The target is superoxide dismutase: MKTFNVILIFLLMETTSFAQLTQPTLPYAYNALEPYIDALTMEIHYSRHHKTYYDNTNKAIVGTAFEKMTLEQIIGAVDEQVPAAIRNNAGGSWNHDFFWACMAANAGGEPTGNVAIAIKAQWGDFAQFKEAFKKASLGQFGSGWAWLVVSNKELQIVSTPNQDNPLMPISKVKGTPILAIDVWEHAYYLKYQNKRADYVDQFWNVVDWKSVEKRYNEAVK

The starting binder is a 63-residue minibinder: RRLTIDERIKAVVAQMEDLVDYREEIRQQLGPGSPEAKRRTRPALKALKALWRIRKYLVRLRR

Predicted complex (target, then binder):
């Protein structure tokens, strides 16, 4: 009788395992962004770098308050006290999720909607906006990201080091990201070597302005 | 057995990516503008340039 009761208690007490954070599927084939981002870079960037950020995040959060959080909740909690392993790996996980969503097969060109109006109002035209964004991308000394964000219903171009992003409490700039470019060398070296400027110039051929417009409209509500 | 051209390209790309990762790790540890990071990663940069030329040659041979 007591042995049966102990087994029943264990069966009732088993049970909530937390799902590990799961790397999203890449929303297009590895060659979908050719010739602007080469297929070999996309394969390594997704299946090695992005996967490693998720694996390391899952390891780093075990036994911490973060273990039960979504990736978005972890990002929203990254302040100066959060361990570097969580900051860097959760940041890398989120940043690459977002980056893949900024691009698409057969995309590119110029924005045409509300975000286009906002860009024109703030920078004069799309060419001047691209130059400002390129300046931020090249000005990010070392590894990092350049961003277009909405802050107080206005557009702003910012950059962040390493795997920091504008949603983190530790970020000097607050805002809702609507576009990002990865300027870590692993994002462009196989095709562009040290020519980050050439990579940035070609990025406009893969930007999914439909998704950027959607994020803009939501952020300004 | 002798590697195909495609297998040789994959091997070269794997070596290039390992060198890129090494450079990124050192620059993250020491700071991207650090003179010490530049000094430590310079041999990797030279190897990357050589491997890039080899990859370009192999791609041409595939055609």
């Amino acid at each position: 009788m007591k042995t049966f009761n102990v087994i029943l208690i264990f069966l009732l007490m088993e049970t909530t395992s937390f799902a590990q954070l799961t790397q999203p599927t890449l929303p297009y084939a590895y060659n979908a962004l050719e010739p602007y981002i080469d297929a070999l870079t996309m394969e390594i960037h997704y299946s090695r770098h992005h996967k490693t950020y998720y694996d390391n995040t899952n390891k780093a959060i075990v036994g911490t308050a973060f273990e039960k959080m979504t990736l978005e909740q972890i990002i929203g909690a990254v302040d100066e006290q959060v361990p570097a392993a969580i900051r860097n790996n959760a940041g890398g996980s989120w940043n690459h999720d977002f980056f893949w969503a900024c691009m698409a097969a057969n995309a590119g060109g110029e924005p045409t909607g509300n975000v286009a109006i906002a860009i024109k109002a703030q920078w004069g035209d799309f060419a001047q906006f691209k130059e400002a964004f390129k300046k931020a991308s090249l000005g990010q000394f070392g590894s990092g990201w350049a961003w277009l964000v909405v802050s107080n219903k206005e557009l702003q171009i910012v950059s962040t080091p390493n795997q920091d992003n504008p949603l983190m409490p530790i970020s000097k700039v607050k805002g809702t990201p609507i576009l990002a470019i990865d300027v870590w060398e692993h994002a462009y070296y196989l095709k562009y070597q040290n020519k980050r400027a050439d990579y940035v110039d070609q990025f406009w051929n893969v930007v999914d302005w439909k998704s950027v417009e959607k994020r803009y409209n939501e952020a300004v509500k | 057995r002798r590697l195909t051209i495609d297998e040789r390209i994959k091997a070269v790309v794997a070596q290039m990516e390992d060198l890129v990762d090494y450079r990124e790790e050192i620059r993250q540890q020491l700071g991207p503008g650090s003179p010490e990071a530049k000094r430590r990663t310079r041999p990797a940069l030279k190897a990357l340039k050589a491997l890039w030329r080899i990859r370009k040659y192999l791609v041409r041979l595939r055609r």

All structures and effects described here are computational predictions, judged at the binding interface, rather than measurements.

## Design 1: V20F and D21E

On the binder's first helix, V20 rests against target E185, H186 and Y189, while D21 forms a salt bridge with target R48 and a hydrogen bond with H49. With V20F and D21E, the design is predicted to bind worse, so the starting binder remains the parent sequence. No reliable bound arrangement emerges. Phenylalanine may be too bulky here, though either mutation could be responsible.

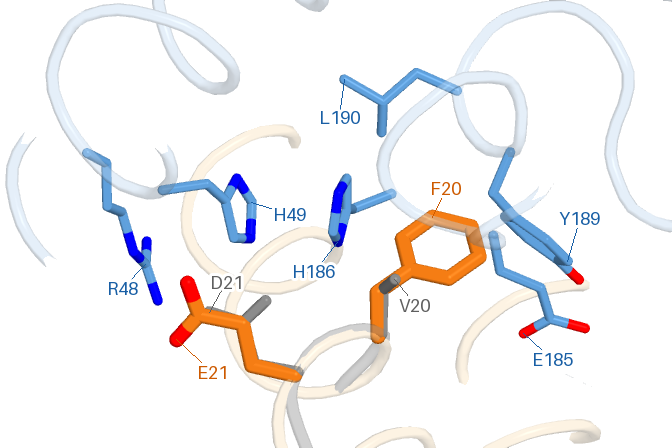
V20F and D21E overlaid on the parent's pose near target R48, H49, H186 and Y189, with old side chains in gray, new ones in orange and target residues in blue. These views use one predicted model apiece and draw its polar contacts as dashes; the discussion ignores those that don't recur across predictions.

## Design 2: E24M

Binder E24 lies against target W184 and H186, hydrogen bonding to the H186 side chain and the backbone of E185 and H186. E24M is predicted to be strongly deleterious, and the binder's placement becomes uncertain. Methionine has similar reach but lacks the carboxylate that accepts those hydrogen bonds, which probably anchor the helix.

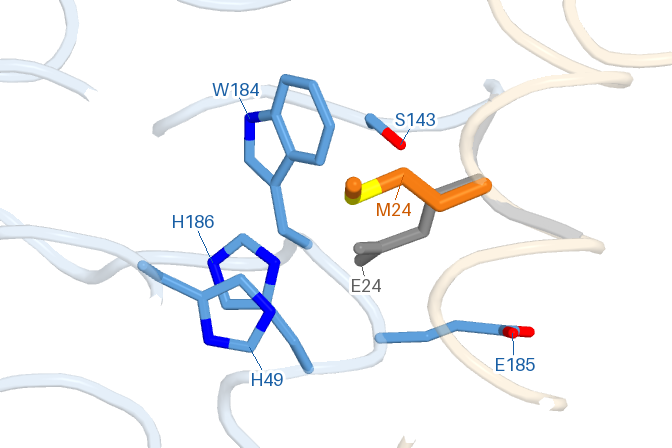
E24M overlaid on the parent's pose, beside target W184, E185 and H186.

## Design 3: D21N and L48I

D21N neutralizes a partner of target R48, while L48I reshapes a leucine on the binder's second helix that touches target Y189. The pair underperforms badly in silico, with no dependable docking position. A lost salt bridge and poorer packing are both plausible causes.

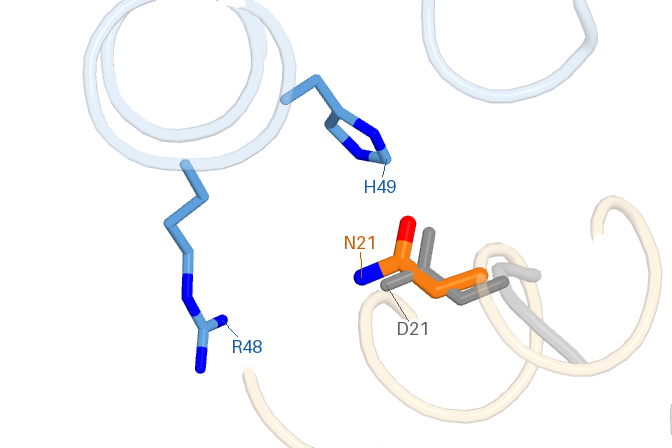
D21N with target R48 and H49.

## Design 4: V20T and R23W

V20T adds a hydroxyl where valine meets target E185, H186 and Y189, and R23W replaces an arginine paired with E185. Predicted binding is much worse, and the complex is too uncertain to assign contacts. The cost may come from making a packing residue polar, losing the charge pair, or both.

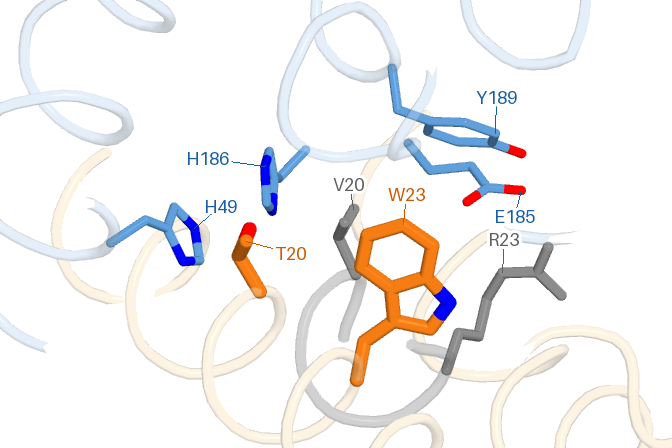
V20T and R23W near target E185, H186 and Y189.

## Design 5: V20I and K38L

V20I slightly enlarges the side chain facing target E185, H186 and Y189. K38L changes a second-helix residue with no stable target contact. This design far outperforms the parent sequence in silico and takes its place.

Binder I20 keeps valine's partners, and nearby M16 now also reaches target Y189. Isoleucine's extra carbon plausibly fills this patch better, although L38 could contribute by stabilizing the binder itself.

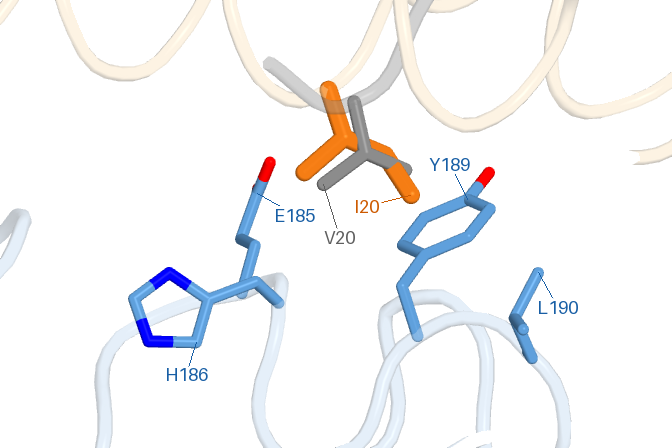
V20I among target E185, H186, Y189 and L190.

## Design 6: I20D

I20D puts a negative charge where isoleucine nestles against target E185, H186 and Y189. The mutation is predicted to be highly deleterious, leaving no well-defined binding mode. Aspartate likely sacrifices hydrophobic packing while being repelled by target E185.

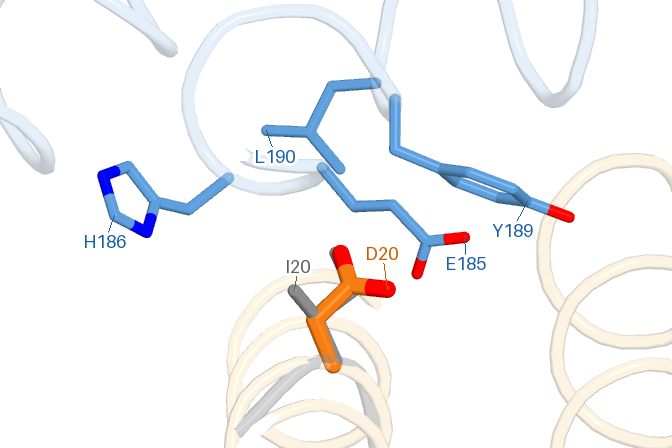
I20D overlaid on the parent's pose, with target E185, H186, Y189 and L190.

## Design 7: Q28R and R55F

Binder Q28 contacts target N162, and binder R55 only grazes target L40 and L190. Combining Q28R with R55F gives much worse predicted binding. Neither new residue holds a target contact, and binder V13 loses target L40. Losses at such distant sites suggest that the binder sits differently.

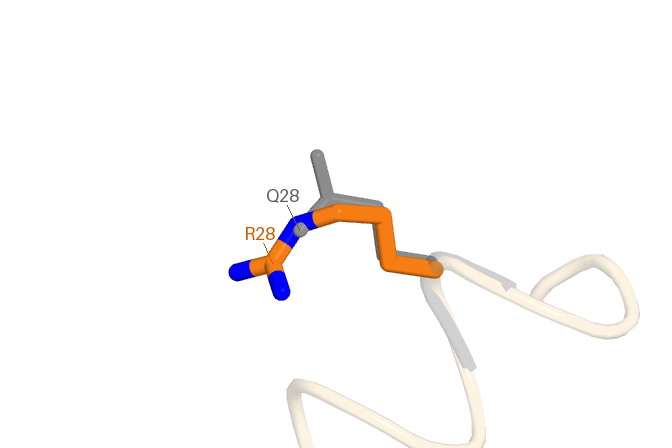
Q28R with the parent binder overlaid on the new pose and no target residue close enough to draw.

## Design 8: R27M and L48K

In the current parent sequence, R27 just brushes target G142, while L48 leans on target Y189. The R27M and L48K design underperforms by a wide margin in silico.

Binder M27 makes no lasting contact, whereas K48 keeps target Y189 and adds a salt bridge to E185. That bridge may not repay the cost of partly burying a charge, or the lost arginine may matter more than its light contact suggests.

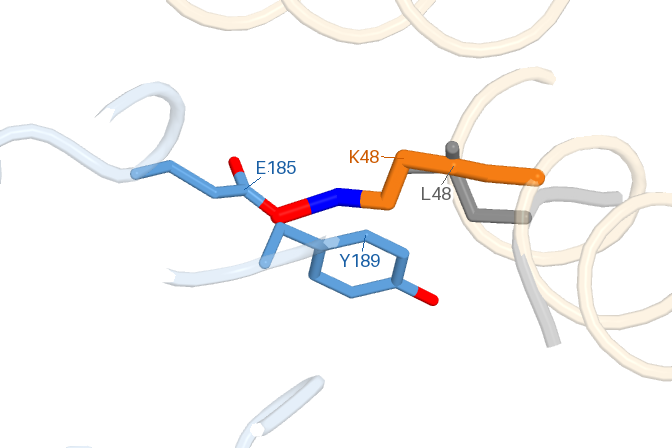
L48K beside target E185 and Y189.

## Design 9: E17D

E17D shortens a first-helix side chain that touches target I44. The change is predicted to be neutral and is not kept. Binder D17 retains I44 and gains a salt bridge to target R48 and a hydrogen bond to H49, while binder V13 also meets I44. The new polar contacts may only offset the cost of stripping water from these groups.

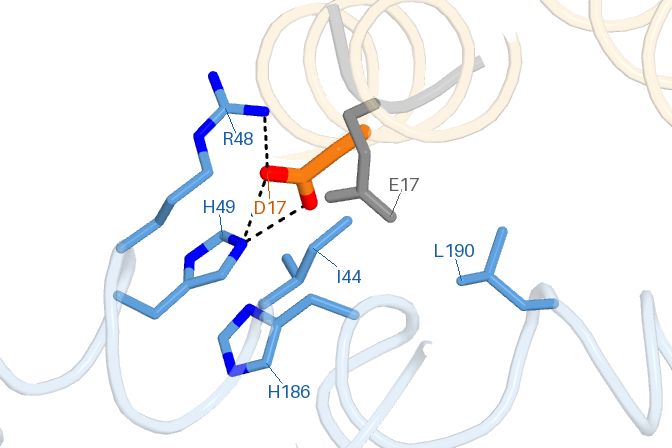
E17D with target I44, R48 and H49.

## Design 10: D21E

D21E, this time alone, lengthens an acidic residue paired with target R48. The design is predicted to bind better and becomes the parent sequence.

Binder E21 preserves the salt bridge and settles against target H49, although binder M16 loses target Y189. The extra methylene probably lets one side chain combine charge pairing with packing. This also points toward V20F as the problem in design 1, though the background differs.

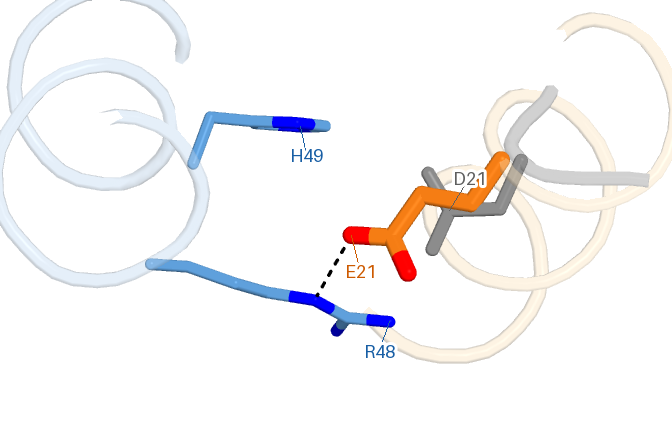
D21E beside target R48 and H49.

## Design 11: T41L

T41L alters a second-helix position with no consistent target contact. In silico, it underperforms severely. The leucine does not engage the target either, yet binder Q28 loses target N162, and binder R55 loses a hydrogen bond to the backbone of target L190. Local contacts do not explain this, but a larger side chain might shift the binder's helices.

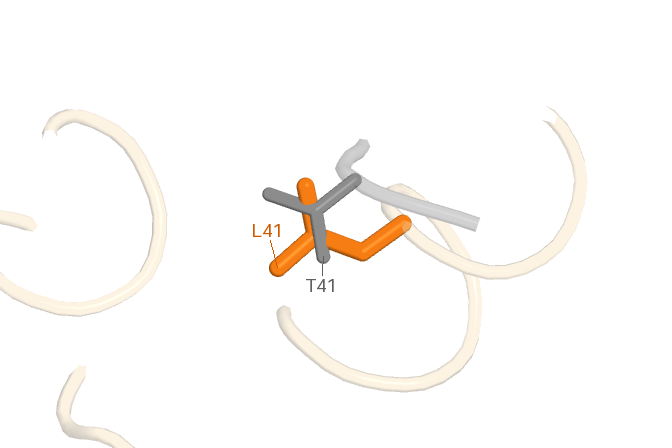
T41L, with no target residue close enough to draw.

## Design 12: D18E and K49Y

Binder D18 forms a salt bridge with target R48, and binder K49 skims target Y189. Together, D18E and K49Y are predicted to be deleterious. The tyrosine finds target Q193, but the glutamate loses hold of R48. That lost bridge is the likelier cause, suggesting that the best length for an acidic side chain depends on its position.

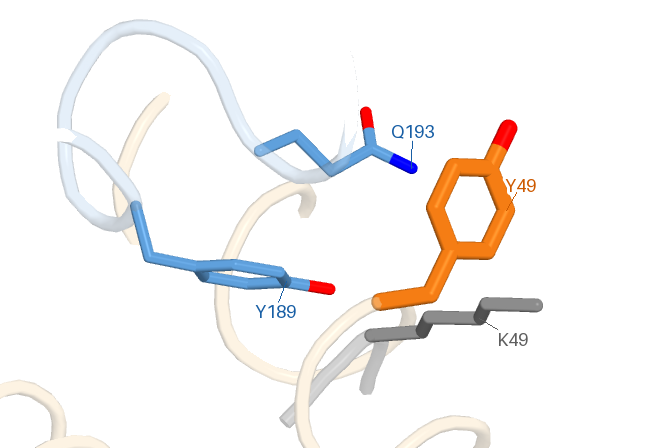
K49Y near target Y189 and Q193.

## Design 13: A47R

A47R places a long, charged side chain at a second-helix site that does not engage the target. Predicted binding is essentially unchanged, and the parent sequence stays. The arginine also finds no regular partner, so it probably faces solvent.

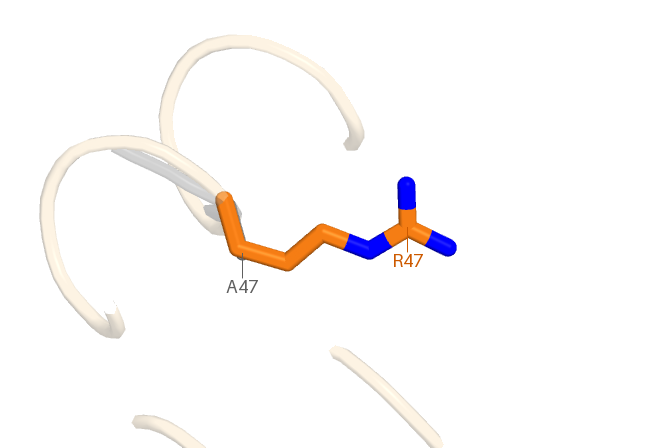
A47R, with no target residue within drawing range.

## Design 14: Q28Y and P32L

Binder Q28 touches target N162, and P32, in the loop between the helices, sits against target F141 and G142. With Q28Y and P32L, the design underperforms in silico.

Both sites keep their partners, and the tyrosine adds packing and a hydrogen bond with target N88. However, binder R55 loses its bond to target L190. The bulky ring or a loop loosened by losing proline may reposition the binder.

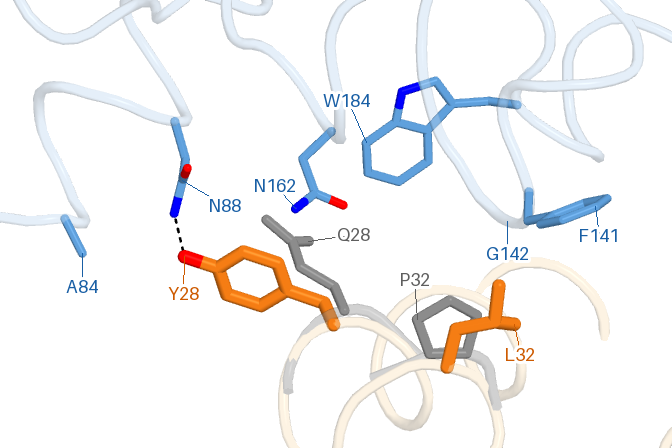
Q28Y and P32L with target N88, F141, G142 and N162.

## Design 15: E24V and R27Q

E24V replaces the glutamate hydrogen bonded to target E185 and H186. R27Q removes an arginine that, in this parent sequence, forms a salt bridge with E185. The result is predicted to bind far worse.

Binder V24 retains only target W184, and Q27 scarcely reaches E185. Binder Q28 rearranges to hydrogen bond with target N162 and touch W184, but binder I20 and R55 lose their links to H186 and L190, respectively. As with E24M, the missing carboxylate is a likely cause, perhaps compounded by the lost salt bridge.

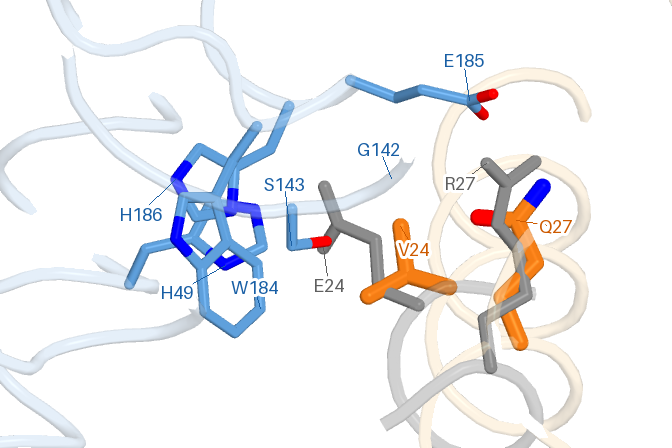
E24V and R27Q near target W184, E185 and H186.

## Design 16: Q28L and V59E

Q28L makes the residue against target N162 hydrophobic, while V59E adds a charge at a second-helix site with no persistent target contact. The pair is predicted to be beneficial, and both mutations enter the parent sequence.

Binder L28 still touches N162 and E59 remains unengaged, so the contacts offer no clear explanation. Leucine might pack more comfortably, or either mutation might stabilize its helix.

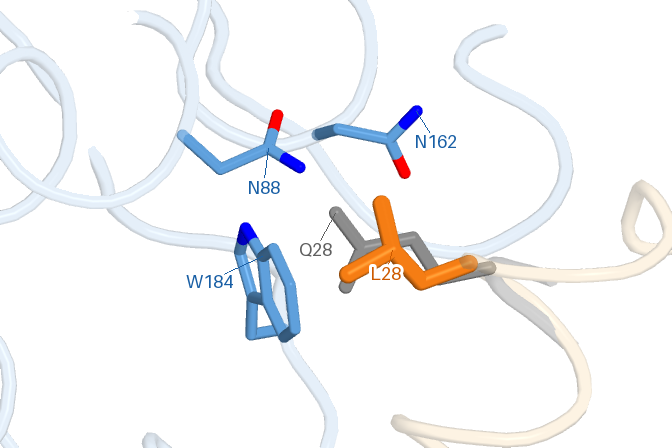
Q28L with target N88, N162 and W184.

## Design 17: I5V and L45F

Binder I5 has no sustained target contact, and L45 only glances off target Y189. With I5V and L45F, the design performs on par with the parent sequence in silico, and neither is retained. The valine stays off the interface and the phenylalanine meets target N194, a contact that may be too peripheral to matter.

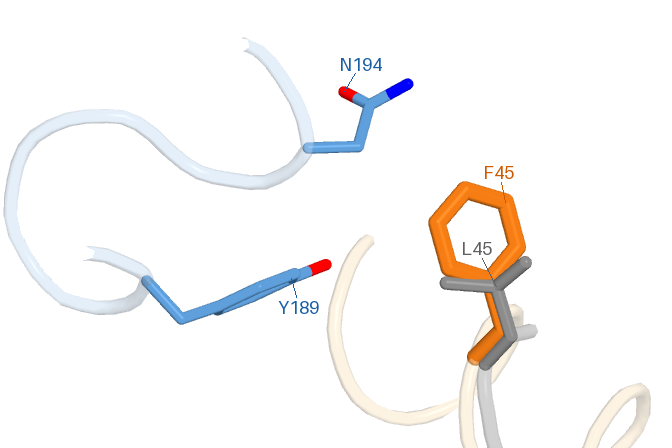
L45F beside target Y189 and N194.

## Design 18: E17I

Binder E17 lies against target I44 and L190 and hydrogen bonds to H49. E17I is predicted to be neutral and is not carried forward. Isoleucine preserves the packing, while binder E21 picks up a hydrogen bond to target H49, which may compensate for the one lost.

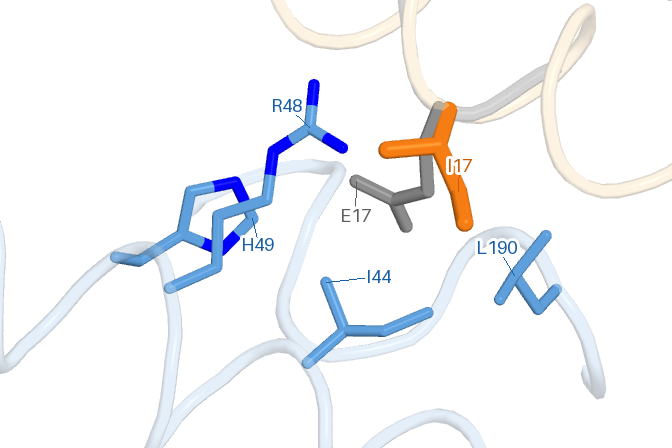
E17I among target I44, R48, H49 and L190.

## The final sequence

Design 16 is the best overall, carrying V20I, D21E, Q28L, K38L and V59E: RRLTIDERIKAVVAQMEDLIEYREEIRLQLGPGSPEALRRTRPALKALKALWRIRKYLERLRR

It is predicted to bind far better than the starting binder, with a confidently modelled interface.

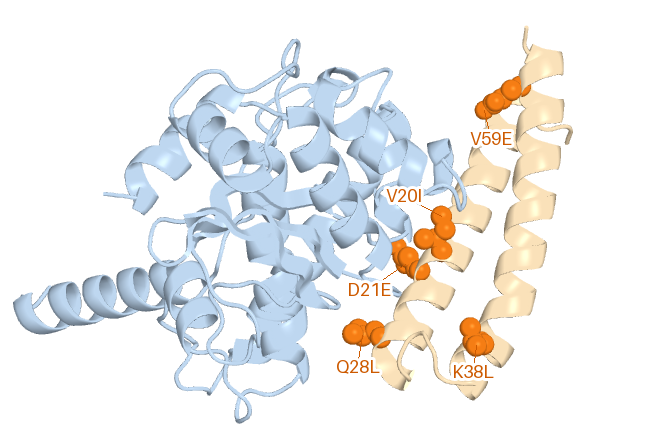
The final complex, with the target in pale blue, the binder in pale orange and side chains that differ from the start as orange spheres.

## What this target wants

The predictions favor a first helix that combines hydrophobic packing with well-placed charges. At its center, binder E24 hydrogen bonds to target E185 and H186, and position 20 suits a medium-sized hydrophobic residue such as isoleucine. Acidic binder residues meet target R48, with aspartate apparently preferred at 18 and glutamate at 21, while binder R23 and R27 pair with target E185.

Around this core, the favored design places V13 and M16 against target L190, L28 against N162, and P32 against F141 and G142. Its second helix offers L48 to target Y189, W52 to Q193 and R55 to the L190 backbone. Binder positions 17 and 47 appear more forgiving.

The predictions argue most directly against removing the carboxylate at binder position 24, putting aspartate at 20, or replacing T41 with leucine. Paired mutations also cast doubt on aromatic or polar residues at 20, arginine or tyrosine at 28, and lysine at 48. Overall, they favor modest refinements that preserve the central hydrogen bonds and salt bridges over extra contacts at the edge.